# Side-chain swaps in a minibinder against a Frankiaceae regulator

The target is a putative transcriptional regulator from Frankiaceae, or possibly one domain of it. Its site is mostly helical and hydrophobic, taking in Leu13, Val16, Leu25, Ala90 and Trp96, along with the acidic Asp17.

Target sequence: MGASGSGAPAELLALVDLLGRRHALAVFWCLRGGSSSFRALVARVGASESQLSQRARELREAGLVEVDEAGEYRLTSHGRRLLGVLEPLAGWAGEWASLSPRQRTPKGSASQAADEPYS

Starting minibinder: MSQEEFDTRLSQLIIVLGLMLTYGDDPAYDDLFQILVHEIYLRMAGRRPSPAFERYRRRFLRENPRIREIYERMRRMRREARRRAARR

Co-folded model of the target and the binder:
């Protein structure tokens, strides 16, 4: 236990950052309906095996995902509680976003946020 | 950075997680998330965006006008939070 309460916002930021990494949320979300083998997760998420392995390891280290004795991935009880938080957020966020006008032009192809690493 | 600005930025990251779930077929929301997370860490570190990041962000927002409207609303809210914190 920390000496102060000032660590909780930083811990929440770290969790949010983890969930926003490429494929992390998709892995978490795929498990909402039940356990899944690694192979099935790779296929459903569309990630490389190494990317999926790394995301799954990070989610396990965060206490959100576990592997059972049969080798299948599933959400922990804490991960299922987080799922209960995320489901209404998705609906709310969509409503919040629609307070703005819809997109007027087609989506571009410029998805390269990683060319400036943040130290 | 003030506690009010930090709370605003963190809330906006959480909102974008919700948008990524809502619009899961559109990878531009993943890119929006990465832009915002980069910005909060820069602010926490007291650093300015690099010119290359600014060029990328400007191009991304130009090419994604629906997201630009969301981003600009979020930016206005962050500026307002900063102004309120400074007036105390």
């Amino acid at each position: 236990m920390g000496a102060s309460g000032s660590g909780a916002p930083a811990e929440l930021l770290a969790l949010v950052d983890l969930l926003g990494r490429r494929h992390a949320l998709a892995v978490f979300w795929c498990l909402r309906g039940g356990s899944s083998s690694f192979r099935a997760l790779v296929a459903r998420v569309g990630a490389s095996e190494s990317q999926l392995s790394q995301r799954a390891r990070e989610l396990r280290e965060a206490g959100l995902v576990e592997v059972d004795e049969a080798g299948e991935y599933r959400l922990t009880s804490h991960g299922r509680r987080l799922l209960g938080v995320l489901e209404p957020l998705a609906g709310w966020a969509g409503e919040w976003a629609s307070l703005s006008p819809r997109q007027r032009t087609p989506k571009g192809s410029a998805s390269q946020a990683a060319d400036e690493p943040y130290s | 950075m003030s506690q009010e600005e930090f709370d605003t930025r963190l809330s906006q990251l959480i909102i974008v997680l919700g948008l990524m779930l809502t619009y899961g077929d559109d990878p531009a929301y993943d890119d929006l998330f990465q832009i915002l997370v980069h910005e909060i860490y820069l602010r926490m570190a007291g650093r300015r965006p690099s010119p290359a990041f600014e060029r990328y962000r400007r191009r991304f927002l130009r090419e994604n006008p629906r997201i630009r409207e969301i981003y600009e609303r979020m930016r206005r809210m962050r500026r307002e939070a900063r102004r309120r914190a400074a007036r105390r």

Every structure and binding outcome here comes from computation, not experiment. Each mutant is compared with the template, the best design so far.

## R66G

Q: After R66G, does the binder hold the target more or less avidly?

A: Far less avidly, the prediction suggests. Binder Arg66 sits near the like-charged target Arg102, so removing it looks attractive, yet the mutant cannot be reliably placed. Flexible glycine may destabilize helix 4.

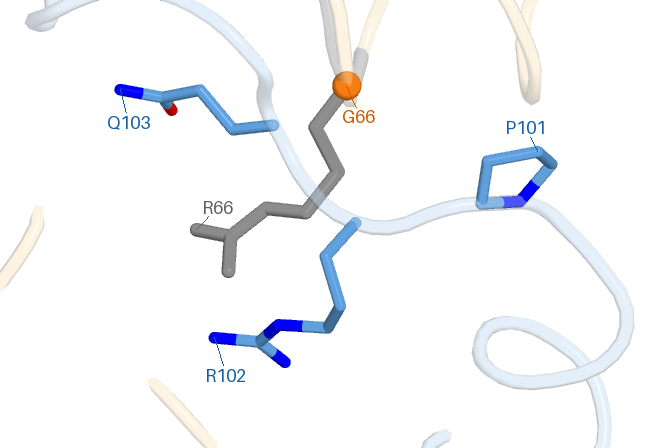
R66G overlaid on the template's pose, with the old side chain gray, the new residue orange, and target Pro101, Arg102 and Gln103 blue. The close-ups each come from a single predicted structure, whose polar contacts are dashed; the text goes by what most predictions agree on, which may be fewer bonds.

## V37R

Q: Would V37R be a gain or a loss for binding?

A: A predicted gain. Val37, on binder helix 2, only grazes target Asp17, whereas arginine lies against it and forms a salt bridge. The pose shifts and binder Phe33 loses contact with that aspartate, but the charge pair seems to outweigh this. The mutant becomes the template.

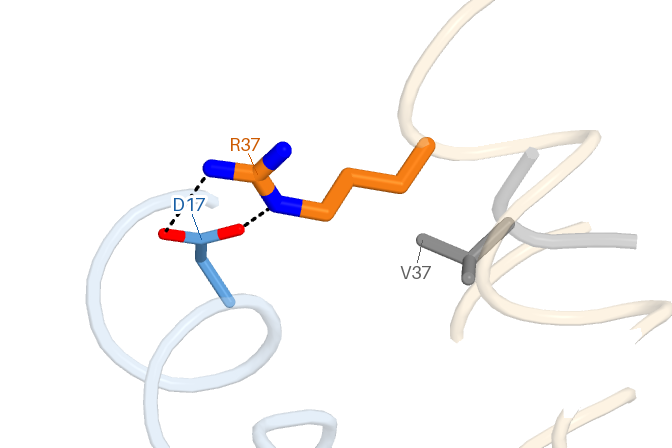
V37R beside target Asp17.

## D26N

Q: If we make D26N, do we lose affinity?

A: No, predicted affinity is kept. The pose shifts, but neither aspartate nor asparagine in this binder loop steadily touches the target, so the charge seems unimportant. The template keeps Asp26.

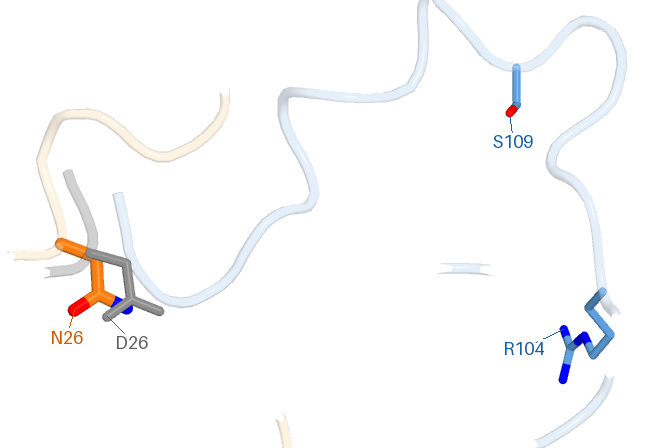
D26N with target Arg104 and Ser109.

## Q3Y

Q: Is Q3Y neutral as far as binding goes?

A: Yes, neutral as modelled. Gln3, early in binder helix 1, brushes target Ser4 and Pro9; tyrosine brushes Ala3 and Pro9, probably burying little of its ring. In the shifted pose, binder Arg73 adds a hydrogen bond to the backbone of target Leu99, without net benefit. The swap is not kept.

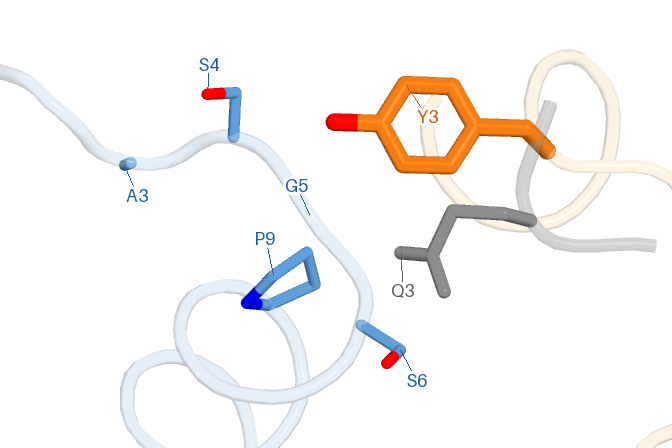
Q3Y near target Ala3, Ser4 and Pro9.

## T22A

Q: After T22A, how well does this binder bind?

A: Probably better than before, by computation. Thr22, ending binder helix 1, hydrogen-bonds to the backbone of target Ala90; alanine nestles against that residue instead as the pose shifts. A small, helix-friendly side chain may fit closely enough to repay the lost bond. Ala22 joins the template.

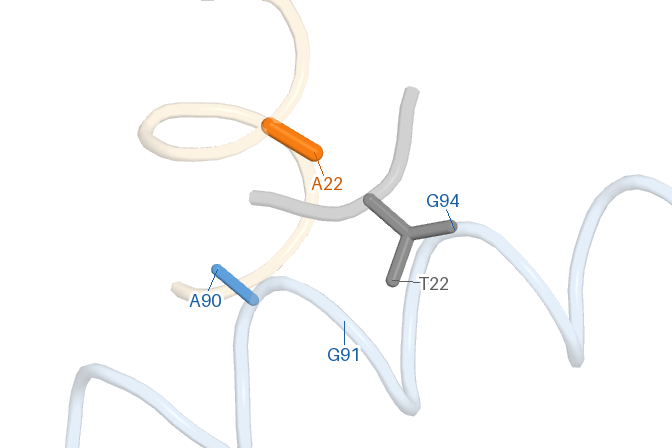
T22A with target Ala90, Gly91 and Gly94.

## R37K

Q: Before R37K goes on the order sheet, does it hurt binding?

A: No, it is predicted to be essentially neutral. Lysine keeps the salt bridge to target Asp17, though it loses arginine's packing there. Positive charge therefore looks like what counts. The template keeps Arg37.

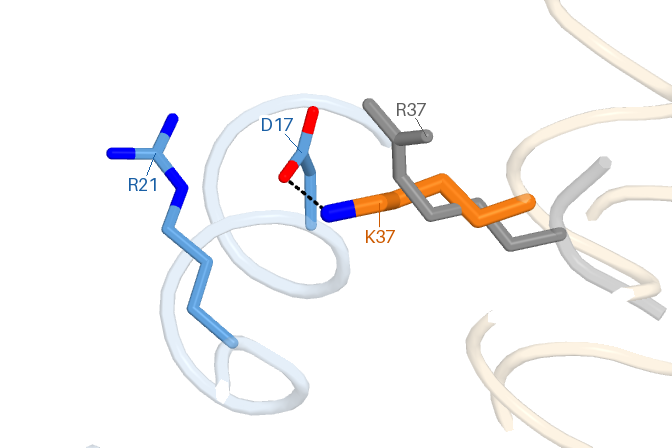
R37K with target Asp17 and Arg21.

## G18I/P65E

Q: After G18I/P65E, is the target bound more or less avidly?

A: Much less avidly, as modelled, with no dependable pose. Gly18 on binder helix 1 skims target Leu89, Ala90 and Ala93, perhaps leaving no room for branched isoleucine. Binder Pro65, on helix 4, only grazes target Ala114. Crowding is plausible, but neither swap is tested alone.

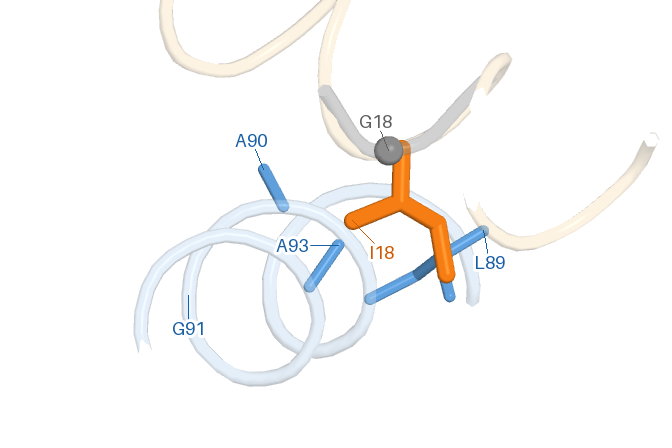
G18I overlaid on the template's pose, facing target Leu89, Ala90 and Ala93.

## L10M

Q: Would L10M be a gain or a loss for binding?

A: A predicted loss. Leu10 on binder helix 1 rests against target Leu12, Leu13 and Val16, and methionine misses Val16. As the pose shifts, binder Phe6 leaves target Leu13, although binder Ile70 picks up target Trp96. Leucine's branched shape seems to fill this patch better.

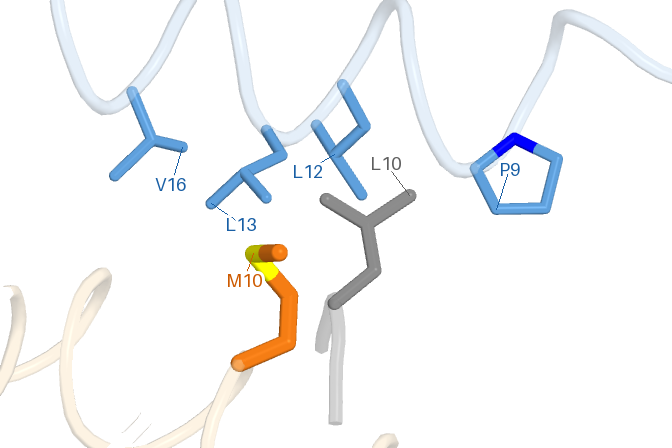
L10M among target Pro9, Leu12, Leu13 and Val16.

## L17Y/R75Y

Q: If we make L17Y/R75Y, do we lose affinity?

A: Yes, predicted affinity falls sharply, and no trustworthy complex emerges. Leu17 on binder helix 1 sits against target Val16 and Leu19, while binder Arg75 on helix 4 has no lasting target contact. Tyrosine may be too bulky at position 17, though either swap could contribute.

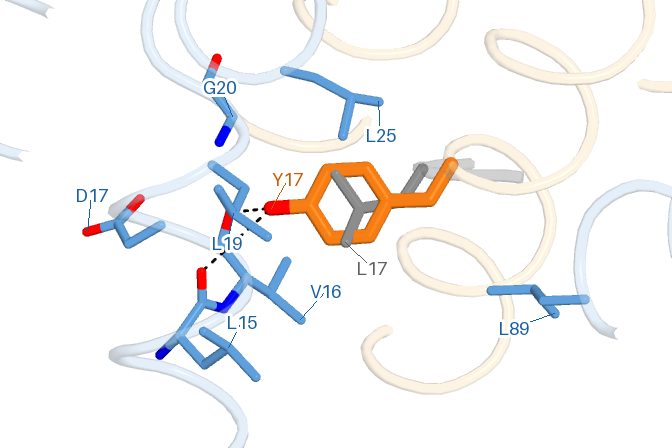
L17Y with target Val16, Leu19, Leu25 and Leu89.

## F33N/Q34F

Q: Is F33N/Q34F a neutral change for binding?

A: No, it is computed to be highly detrimental. On binder helix 2, Phe33 covers target Val16 and Gly20, and binder Gln34 hydrogen-bonds to that glycine's backbone. The mutant's placement is uncertain, but asparagine lacks the ring's broad nonpolar face, and phenylalanine's side chain cannot make that bond. Either loss might be responsible.

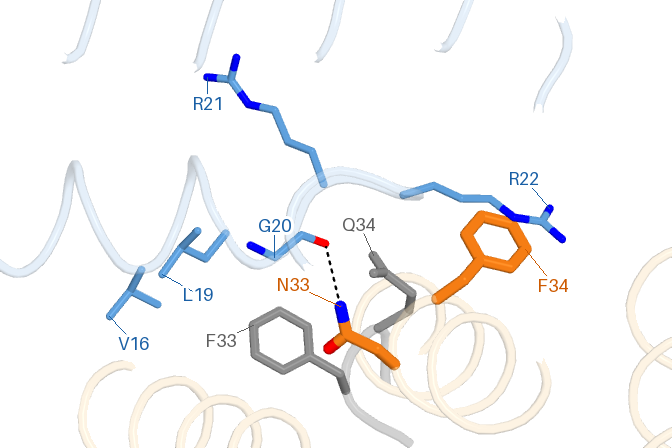
F33N/Q34F near target Val16, Leu19 and Gly20.

## F6I

Q: After F6I, how well does this binder bind?

A: Less well than before, the prediction says. Phe6 on binder helix 1 leans on target Pro9 and Leu13. Isoleucine holds neither steadily, and a new contact between binder Ile70 and target Trp96 does not compensate. Both side chains are hydrophobic, so reach probably matters.

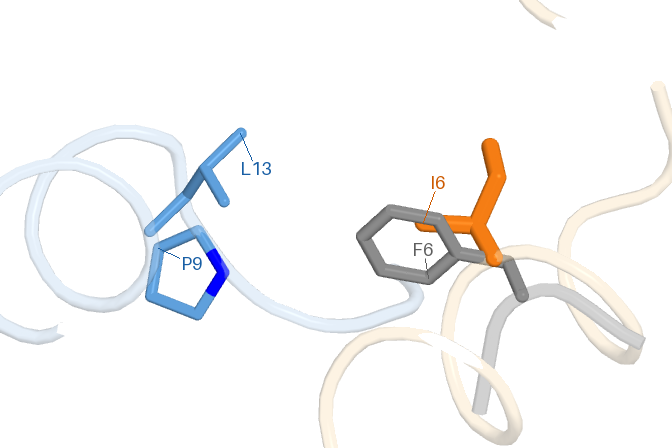
F6I with target Pro9 and Leu13.

## L13S/R62E

Q: Before we order L13S/R62E, does it hurt binding?

A: Yes, predicted binding suffers badly. The binder's Leu13, on helix 1, presses against target Val16, which serine scarcely reaches in the shifted pose. Binder position 62, on helix 3, has no stable target contact with either charge. Lost hydrophobic burial is the likelier cause, but the charge reversal cannot be excluded.

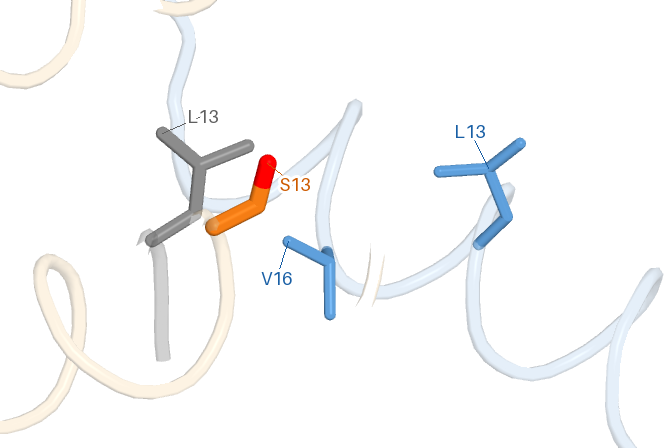
Binder L13S opposite target Leu13 and Val16.

## M44F

Q: After M44F, does the binder grip more or less avidly?

A: Less avidly, by computation. Met44 on binder helix 2 lies against target Leu13; with phenylalanine, the pose shifts and the ring meets target Met1 instead. Flexible methionine may adapt to the helical surface better than a rigid ring.

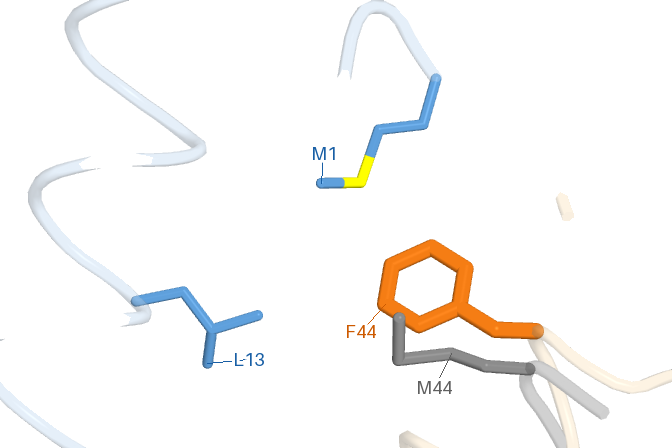
M44F with target Met1 and Leu13.

## Q3R/I40L

Q: Would Q3R/I40L be a gain or a loss for binding?

A: A modelled gain. In the template, Ile40 on helix 2 hardly reaches target Leu13, whereas leucine, branching farther from the backbone, settles against it. Binder position 3 merely trades a glancing contact with target Pro9 for one with Gly5. Better packing may explain the gain, but neither swap is isolated. Both enter the template.

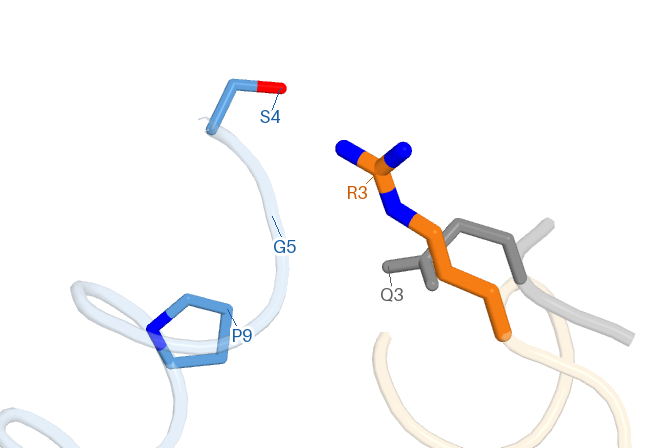
Q3R near target Ser4, Gly5 and Pro9.

## R66H

Q: If we make R66H, do we lose affinity?

A: No, computed affinity holds. The pose shifts, but neither side chain steadily engages the target. Arginine thus seems dispensable, which fits a backbone explanation for the R66G result. The template stays unchanged.

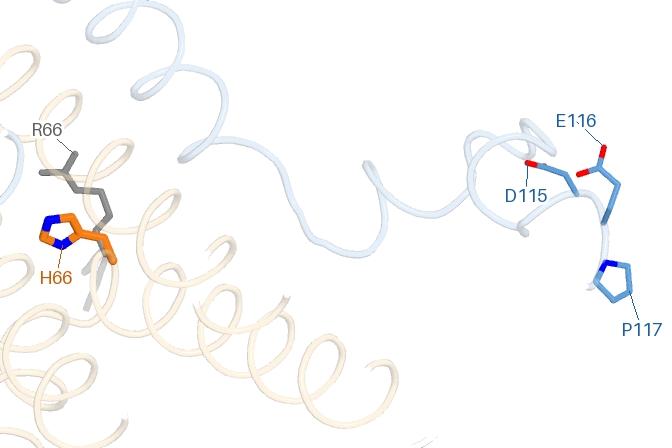
R66H with target Asp115, Glu116 and Pro117.

## L17K/Y41Q

Q: Is L17K/Y41Q neutral as far as binding goes?

A: No, it is predicted to be severely detrimental, leaving no convincing pose. Lysine puts a charge where binder Leu17 meets nonpolar target Val16 and Leu19. Tyr41, on binder helix 2, lies across target Leu13 and Asp17 and hydrogen-bonds to the latter, a double role glutamine may not fill. Either swap or both could do the damage.

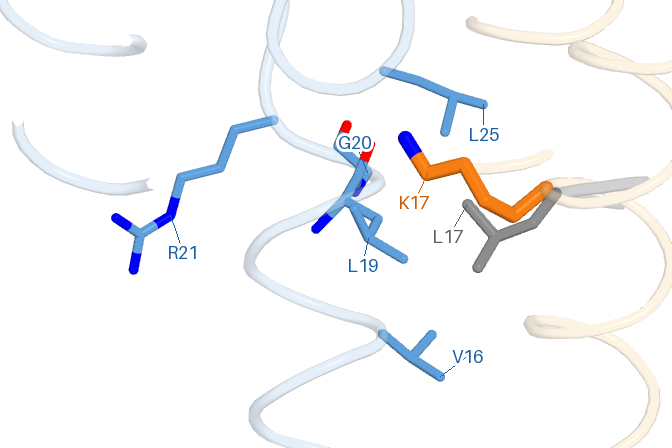
L17K overlaid on the template's pose, near target Val16, Leu19 and Leu25.

## What the target wants

The best design carries Q3R/T22A/V37R/I40L and is predicted to bind far better than the start, with a confidently modelled interface.

Final sequence: MSREEFDTRLSQLIIVLGLMLAYGDDPAYDDLFQILRHELYLRMAGRRPSPAFERYRRRFLRENPRIREIYERMRRMRREARRRAARR

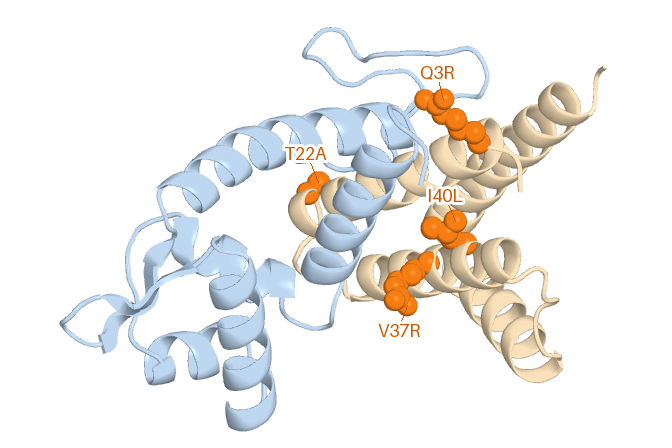
The final complex, with the target pale blue, the binder pale orange and the Q3R/T22A/V37R/I40L side chains as orange spheres.

The predictions favor a closely fitted hydrophobic cover over target Leu13 and Val16. Binder helix 1 supplies aromatic Phe6 and leucines at 10, 13 and 17, while helix 2 adds Phe33, Leu40, Tyr41 and flexible Met44. Single swaps support the choices at 6, 10 and 44; the others rest on paired swaps.

They also favor a positive side chain at binder position 37, facing target Asp17, and small residues facing target Ala90: alanine at 22 and probably glycine at 18. The hydrogen bonds from binder Gln34 and Tyr41 look worth keeping. Binder Ile15, Ile70, Arg73 and Met74 surround target Trp96, and binder Met20 and Leu21 meet target Leu25, though no mutant tests these.

The predictions argue against glycine at binder position 66 and, less directly, against bulk at 17 or 18 and polar residues at 13, 17 or 33. Even trading one hydrophobic side chain for another can cost predicted affinity when its shape or reach differs.